Student: The target is a DUF190 domain-containing protein: MKGTLIAFTVPTGKDRVRASAFAKAFYGQETSSHHGKYRYRRHGLMDDIPYNKLIRGVIIIQTDDVKQVTEFLEQHSAEYHVRVVELTETDREVMRLPVE

The starting minibinder is: LREEIERIFRSLYELLVRRGGVSEEEALEFLRDIADMAEDEAEELAAAGMSEEEIEEAVVFMLKEVRARIEESIREAERERRRESQ

The two are predicted to dock like this:
């Protein structure tokens, strides 16, 4: 099964506060209450998109989602590169894709 | 709209402390996290070119969603207590 790897950078010409804000908007943000009795998650772009985060700035997604992700990256002036890749079994499990 | 934002924060505080079983300190910490999230969202929407009115509406929507989530969590906890107090 094929997928798409996206390698991207957060905007480096901005301070670290802007880089953190980008990450929160991209991946979402959850409350960090001490005892965790009540939690809320601020929705991020990637909450709607099956993905596997390999390392900082590198994700694997389904090819159909590439345009939506790259448009978000462009809106935040992020540099990115895309490559077609073969999905591993781990990728499919993390992304909760159908087993075929 | 700013008045509604303040009202929702006050309502969340009371909900957490009076029904949610959390300390005042923990409730304020949760609300600080929520306020930070609302500010981050407002800043992102402003960078995307949204008007101040549109941003405030989006923040109100987010805060109402937070309140609904917390209310549901509290109802679940209340149902659990009823089962345990047989």
């Amino acid at each position: 099964m094929k997928g798409t790897l996206i390698a991207f950078t957060v905007p480096t010409g901005k301070d670290r506060v802007r880089a953190s804000a980008f990450a929160k908007a991209f991946y979402g943000q959850e409350t960090s209450s001490h005892h965790g009795k009540y939690r809320y998650r601020r929705h991020g772009l990637m909450d709607d998109i099956p993905y596997n985060k390999l390392i900082r700035g590198v994700i694997i997604i389904q090819t159909d989602d590439v345009k939506q992700v790259t448009e978000f990256l462009e809106q935040h002036s992020a540099e990115y590169h895309v490559r077609v890749v073969e999905l591993t079994e781990t990728d499919r499990e993390v992304m909760r894709l159908p087993v075929e | 709209l700013r008045e509604e934002i303040e009202r929702i924060f006050r309502s969340l505080y009371e909900l957490l402390v009076r029904r949610g079983g959390v300390s005042e300190e923990e409730a304020l910490e949760f609300l600080r996290d929520i306020a930070d999230m609302a500010e981050d969202e407002a800043e992102e929407l402003a960078a995307a070119g949204m008007s101040e009115e549109e941003i405030e509406e989006a923040v109100v929507f987010m805060l109402k969603e937070v309140r609904a989530r917390i209310e549901e969590s509290i109802r679940e906890a209340e149902r659990e207590r009823r089962r345990e107090s047989q």

Tutor: The structures here are computed, so every effect on binding is a prediction rather than a measurement.

Student: Briefly, Glu29→Pro + Glu43→Arg in the binder: what happens to predicted binding?

Tutor: It suffers. Both sit in helix 2, which proline could disrupt, but neither the start nor this mutant docks convincingly, so contacts can't explain it.

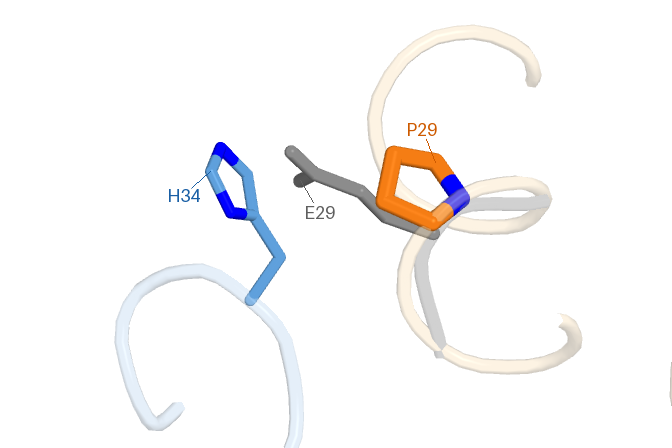
Glu29→Pro near target His34, with the old binder overlaid on the new pose, old side chain gray, new orange and target residues blue. Only one of the repeated predictions is pictured each time, with dashes for its possible hydrogen bonds; the description keeps to bonds found in a majority of the models.

Student: Does Ile34→Glu + Glu65→Arg weaken or strengthen the modelled grip?

Tutor: It weakens it, again without a reliable pose. Charging a hydrophobic position in helix 2 or reversing a charge in helix 3 could be responsible.

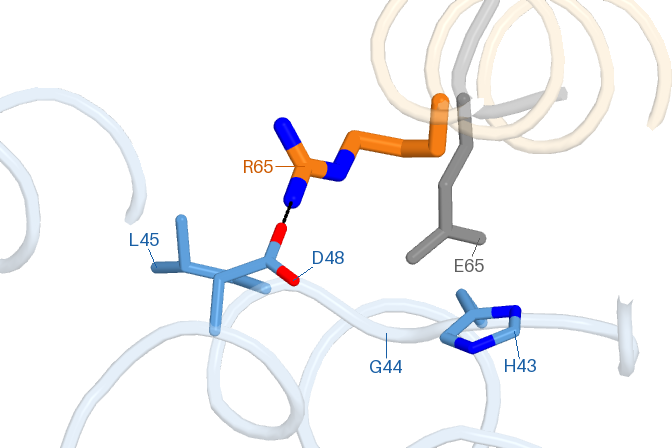
Glu65→Arg overlaid near target His43, Gly44, Leu45 and Asp48.

Student: Is Leu16→Tyr + Ser73→Leu predicted to outperform the start?

Tutor: No, it underperforms. The side chains in helices 1 and 3 grow, but the placement stays uncertain.

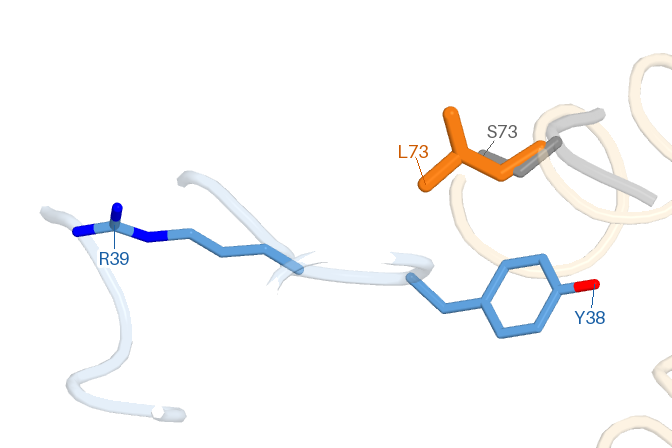
Ser73→Leu overlaid near target Tyr38 and Arg39.

Student: Is Phe30→Met + Glu44→Gln a weaker or stronger partner?

Tutor: Weaker, the prediction suggests. Helix 2 loses a ring and a charge, with no dependable pose to show which matters.

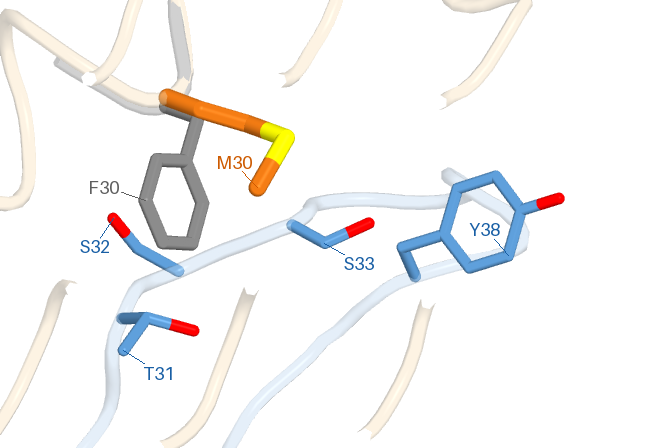
Phe30→Met overlaid near target Thr31, Ser32, Ser33 and Tyr38.

Student: Is Asp40→Ile + Glu44→Trp an upgrade?

Tutor: No, a predicted downgrade. Replacing two acids on helix 2 with hydrophobic residues isn't enough to settle the binder in place.

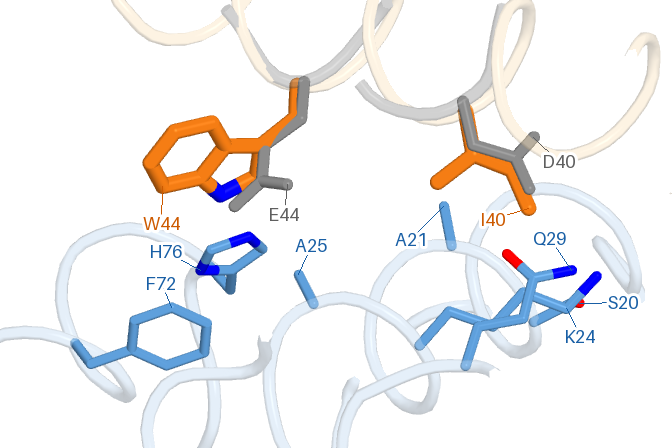
Asp40→Ile + Glu44→Trp near target Ala21, Lys24, Phe72 and His76.

Student: What's the computed outcome of Asp40→Met + Arg69→Asp?

Tutor: A reduction in binding. Helix 2 loses an acid and helix 3 gains one, but the docking is too uncertain to interpret. The start remains the working design.

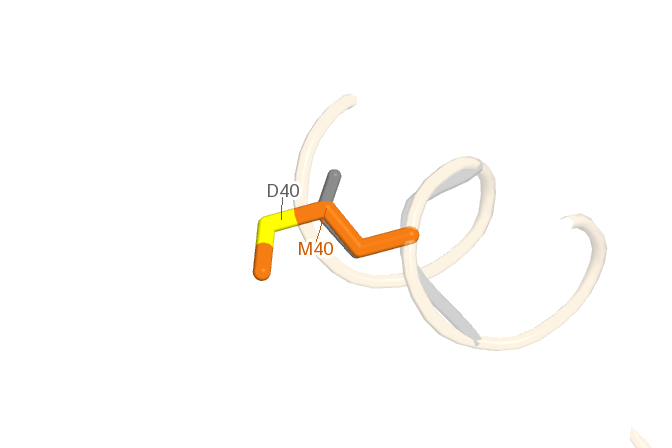
Asp40→Met overlaid, with no target residue close enough to draw.

Student: Briefly, Ala47→Met + Ser73→Gln?

Tutor: It improves predicted binding, and a credible pose appears. Met47 in helix 2 rests against target Arg18. Gln73 in helix 3 lies against target Tyr38 and hydrogen-bonds to the backbone of Arg39. Longer side chains plausibly supply reach at both sites, though the credit can't be divided. This becomes the working design.

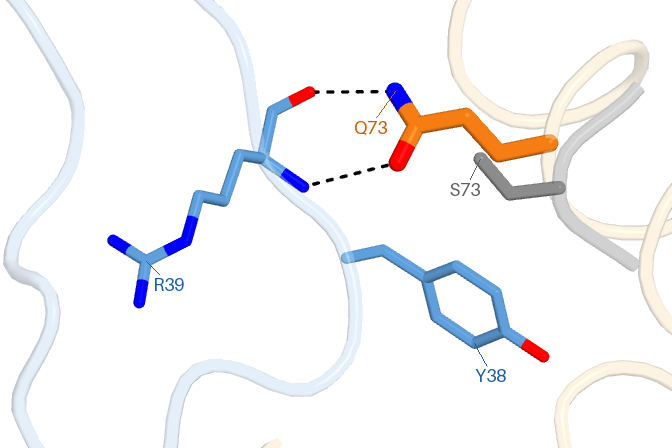
Ser73→Gln beside target Tyr38 and Arg39.

Student: Does Gly21→Tyr + Phe30→Trp loosen or tighten the grip?

Tutor: It loosens it greatly in the model, and the pose becomes unreliable. In the working design, loop residue Gly21 grazes target Lys37, while Phe30 nestles against target Thr31, Arg39 and Tyr40. Either larger ring might crowd that target loop.

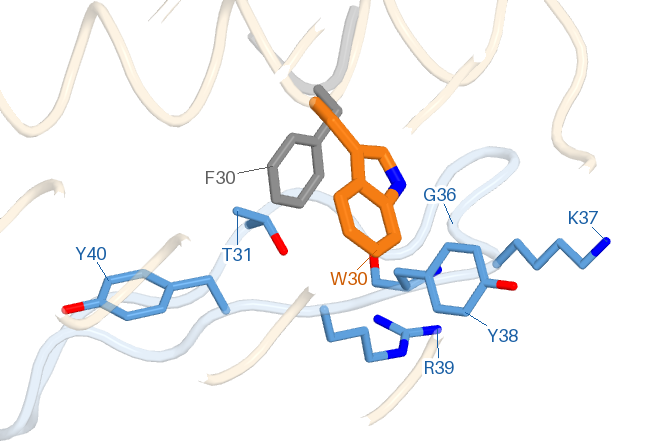
Phe30→Trp overlaid on the earlier pose, near target Thr31, Tyr38, Arg39 and Tyr40.

Student: Does Glu44→Phe + Ala48→Arg outperform the working design?

Tutor: Yes, it's predicted to. Glu44 touches target Ala21 and forms a salt bridge with Arg42. Phe44 gives up the bridge but meets Ala21, Phe22, Ala25, Phe72 and His76, a largely nonpolar patch that suits its ring. Arg48 reaches target His76, where alanine has no steady contact. Although binder Phe30 loses touch with target Tyr40, both swaps carry forward.

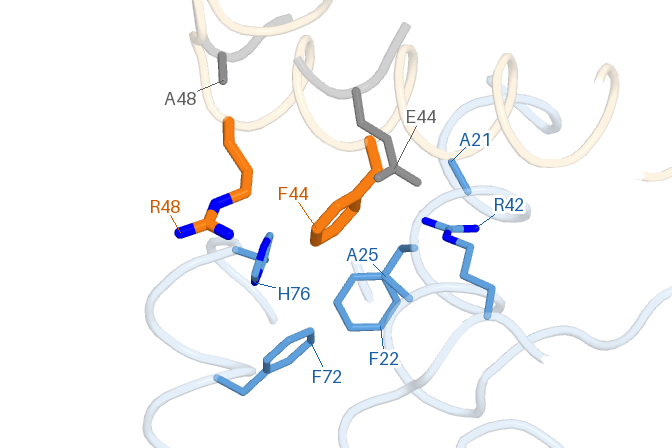
Glu44→Phe + Ala48→Arg near target Ala21, Phe22, Ala25, Phe72 and His76.

Student: Is Gly20→Trp + Arg48→Gln a weaker or stronger partner?

Tutor: Much weaker, by prediction, with no trustworthy pose. The backbone of Gly20, in helix 1, hydrogen-bonds to target Lys37 and Tyr38, a close approach that tryptophan may block. Shortening Arg48 could also cost its contact with target His76.

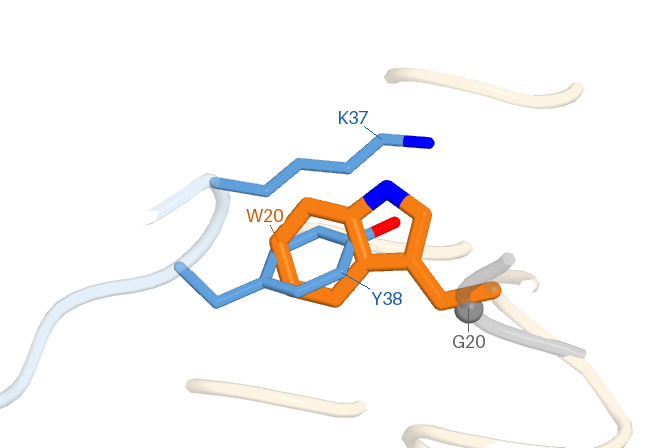
Gly20→Trp overlaid on the earlier pose, near target Lys37 and Tyr38.

Student: Is Val22→Leu + Met37→Ile an upgrade?

Tutor: Yes, a predicted upgrade, and we keep both. In the binder's loop, Leu22 retains valine's contact with target Tyr38 and adds Lys37. In helix 2, Ile37 keeps methionine's contacts with target Gln29, Glu30, Thr31 and Tyr40 and adds Arg42. Binder Phe30 and Asp40 also pick up target Tyr38 and Gln29, respectively, suggesting a snugger fit overall.

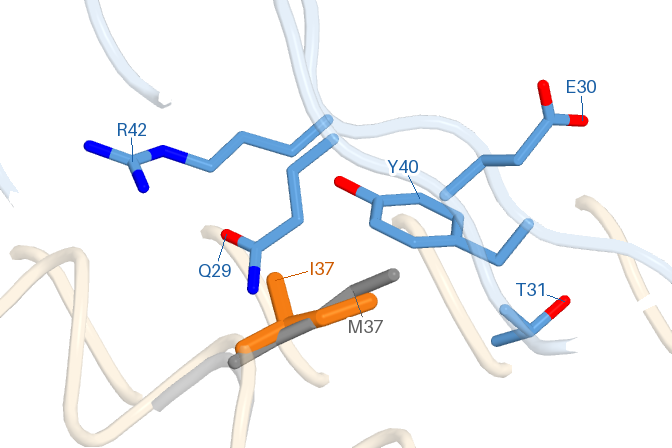
Met37→Ile among target Gln29, Glu30, Thr31, Tyr40 and Arg42.

Student: What's the binding outcome of Asp40→Tyr + Met62→Leu?

Tutor: A large predicted improvement, giving a new working design. Binder Asp40 forms a salt bridge with target Lys24 and a hydrogen bond with Gln29. Tyrosine instead lies against Ser20, Ala21 and Lys24, covering the target helix. Binder Asp36 takes over bonding to Gln29, while Ile37 loses target Thr31. Position 62 in helix 3 only brushes target Tyr40 either way, so the new ring is the likelier cause, though it isn't tested alone.

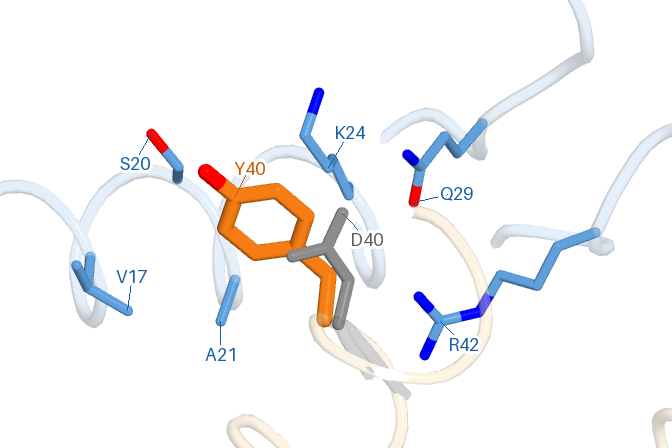
Asp40→Tyr near target Ser20, Ala21, Lys24 and Gln29.

Student: Briefly, Glu39→Arg + Ile74→Val?

Tutor: No real effect on predicted binding. Position 39 in helix 2 has no steady target contact with either charge, and valine in helix 3 still reaches target Tyr38 as isoleucine does. The working design stays.

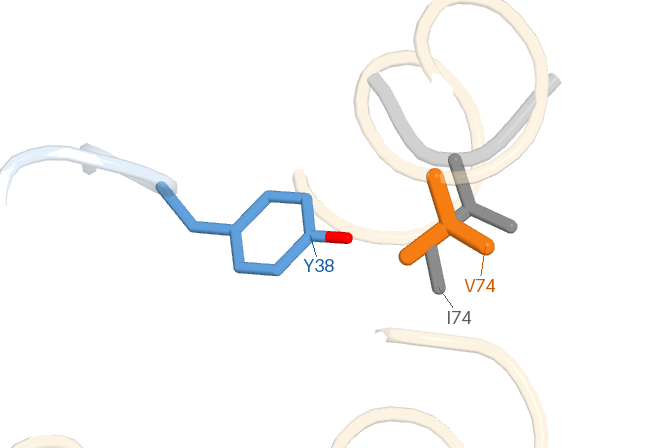
Ile74→Val beside target Tyr38.

Student: Does Asp33→Asn + Glu43→Asp weaken or strengthen the grip?

Tutor: It weakens the modelled grip greatly. Both are in helix 2. Asn33 still touches target Thr31, but hydrogen-bonds to it rather than to the backbone of Ser32. Glu43 lies along target Val17, Arg18 and Ala21, whereas the shorter Asp43 only skims Val17 and Ala21. Those losses seem to outweigh escaping the like charge of target Asp15 and new contacts by binder Glu26 and Phe30.

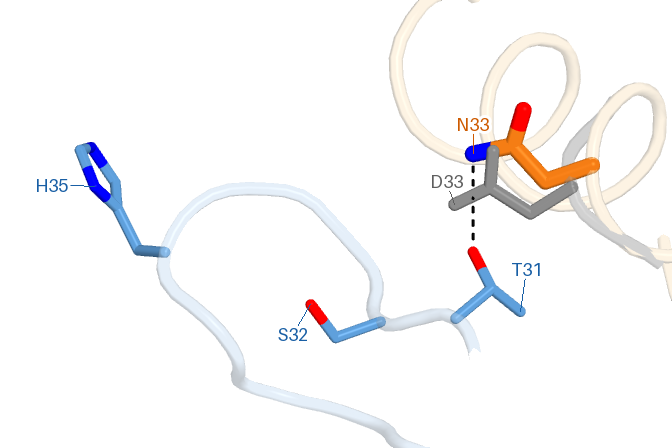
Asp33→Asn near target Thr31, Ser32 and His35.

Student: Does Glu29→Trp + Phe44→Ala outperform the working design?

Tutor: No, it's predicted to fall far short. Glu29 touches and hydrogen-bonds to target His35, while tryptophan finds no steady partner. Ala44 keeps only target Ala21 from phenylalanine's patch, and binder Asp33 loses its bond to target Ser32. Uncovering the patch is probably costly, but the losses come together.

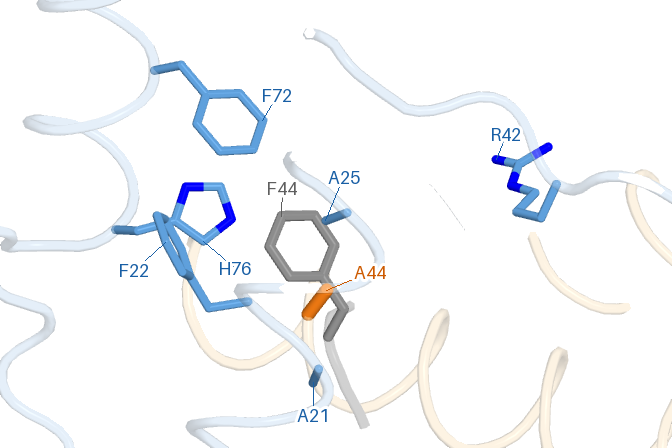
Phe44→Ala near target Ala21, Phe22, Ala25, Phe72 and His76.

Student: Is Ile37→Leu + Val66→Pro a weaker or stronger partner?

Tutor: Far weaker in the prediction, with no convincing placement. Ile37 fits against target Gln29, Glu30 and Arg42, and Val66 against target Tyr40. Proline probably distorts helix 3, so this says little about leucine itself.

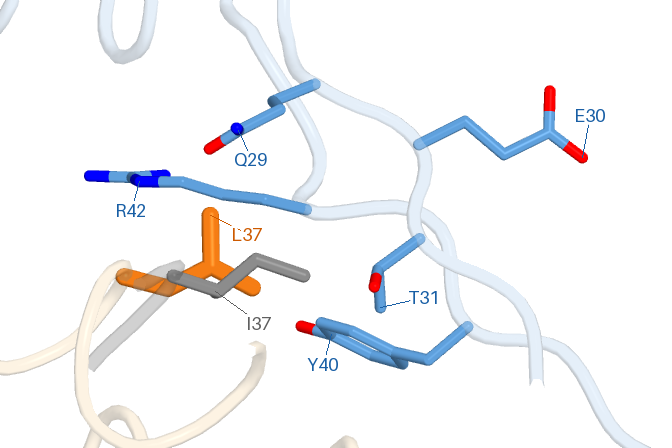
Ile37→Leu near target Gln29, Glu30, Thr31, Tyr40 and Arg42.

Student: Is Glu26→Asp + Glu41→Asp an upgrade?

Tutor: No, a steep predicted downgrade. Asp41 preserves the salt bridge to target Arg42, and position 26 moves from grazing target His35 to resting on His34. But binder Phe30 trades target Tyr38 for Ser32 and Ser33, and binder Asp33 and Asp36 lose their hydrogen bonds. The shorter acids may shift how helix 2 sits.

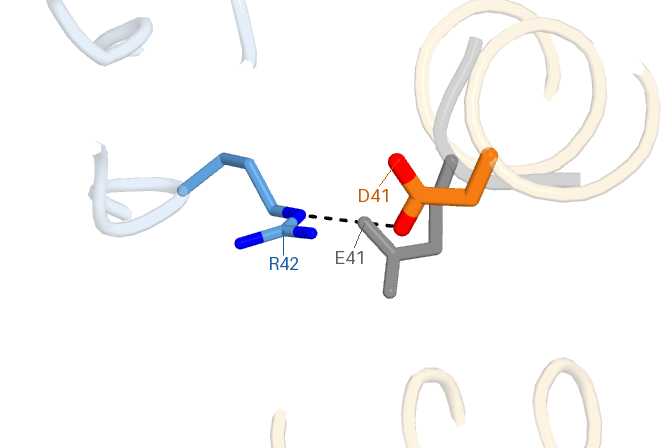
Glu41→Asp beside target Arg42.

Student: What's the binding outcome of Phe30→Val + Gln73→Trp?

Tutor: A large predicted reduction, and the docking turns uncertain. Valine may be too short to span target Thr31 and Tyr38 as Phe30 does, and tryptophan may be too bulky to reproduce Gln73's bond to the target's Arg39 backbone.

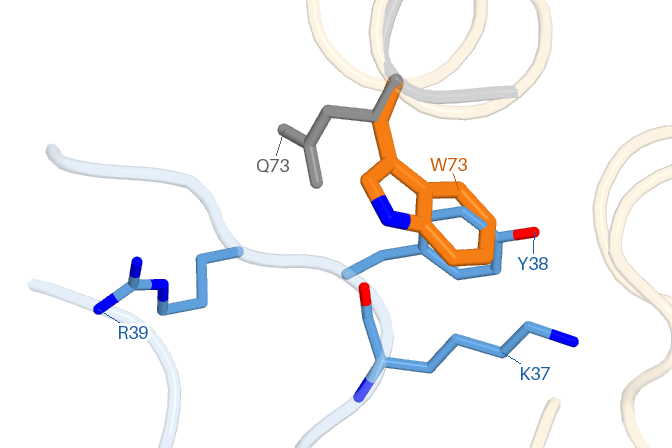
Gln73→Trp overlaid on the earlier pose, near target Lys37, Tyr38 and Arg39.

Student: Which design comes out best?

Tutor: The one carrying Val22→Leu + Met37→Ile + Asp40→Tyr + Glu44→Phe + Ala47→Met + Ala48→Arg + Met62→Leu + Ser73→Gln, with a well-defined pose and far better predicted binding than the start: LREEIERIFRSLYELLVRRGGLSEEEALEFLRDIADIAEYEAEFLAMRGMSEEEIEEAVVFLLKEVRARIEEQIREAERERRRESQ

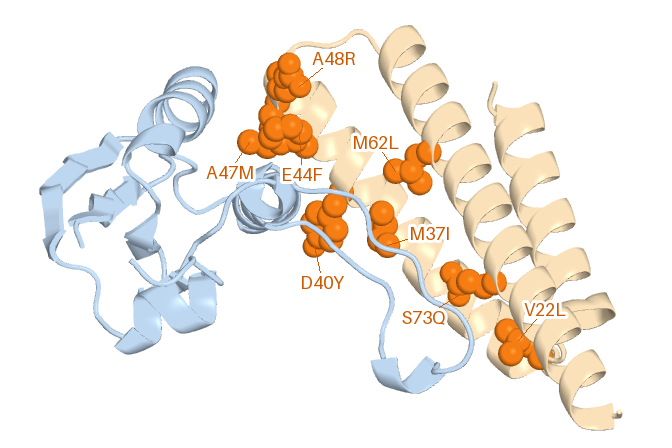
The final complex, target pale blue and binder pale orange, with changed side chains as orange spheres.

Student: What does this target want from a binder?

Tutor: The predictions favor covering two regions, though paired swaps leave individual contributions uncertain. On the target's helices, they favor aromatic binder residues: Phe44 in the patch around Phe22 and Phe72, and Tyr40 over Ser20, Ala21 and Lys24. Long side chains, binder Glu43 and Met47, reach target Arg18.

Along the target's loop, they favor hydrophobic packing. Binder Leu16, Leu22, Phe30 and Ile74 surround target Tyr38, binder Ile34 and Val66 meet target Tyr40, and binder Ile37 lies against Gln29, Glu30 and Arg42. Polar contacts complete the fit: binder Glu29 with target His35, Asp33 with Ser32, Asp36 with Gln29, Glu41 with Arg42, and Gln73 with the Arg39 backbone.

The mutants caution against bulk at binder Gly20 and Gly21, proline within helices, replacing Phe30, shrinking Phe44 and shortening the interface glutamates. Keeping a charge isn't enough when reach is lost, and added bulk seems to help only where the target has room for it.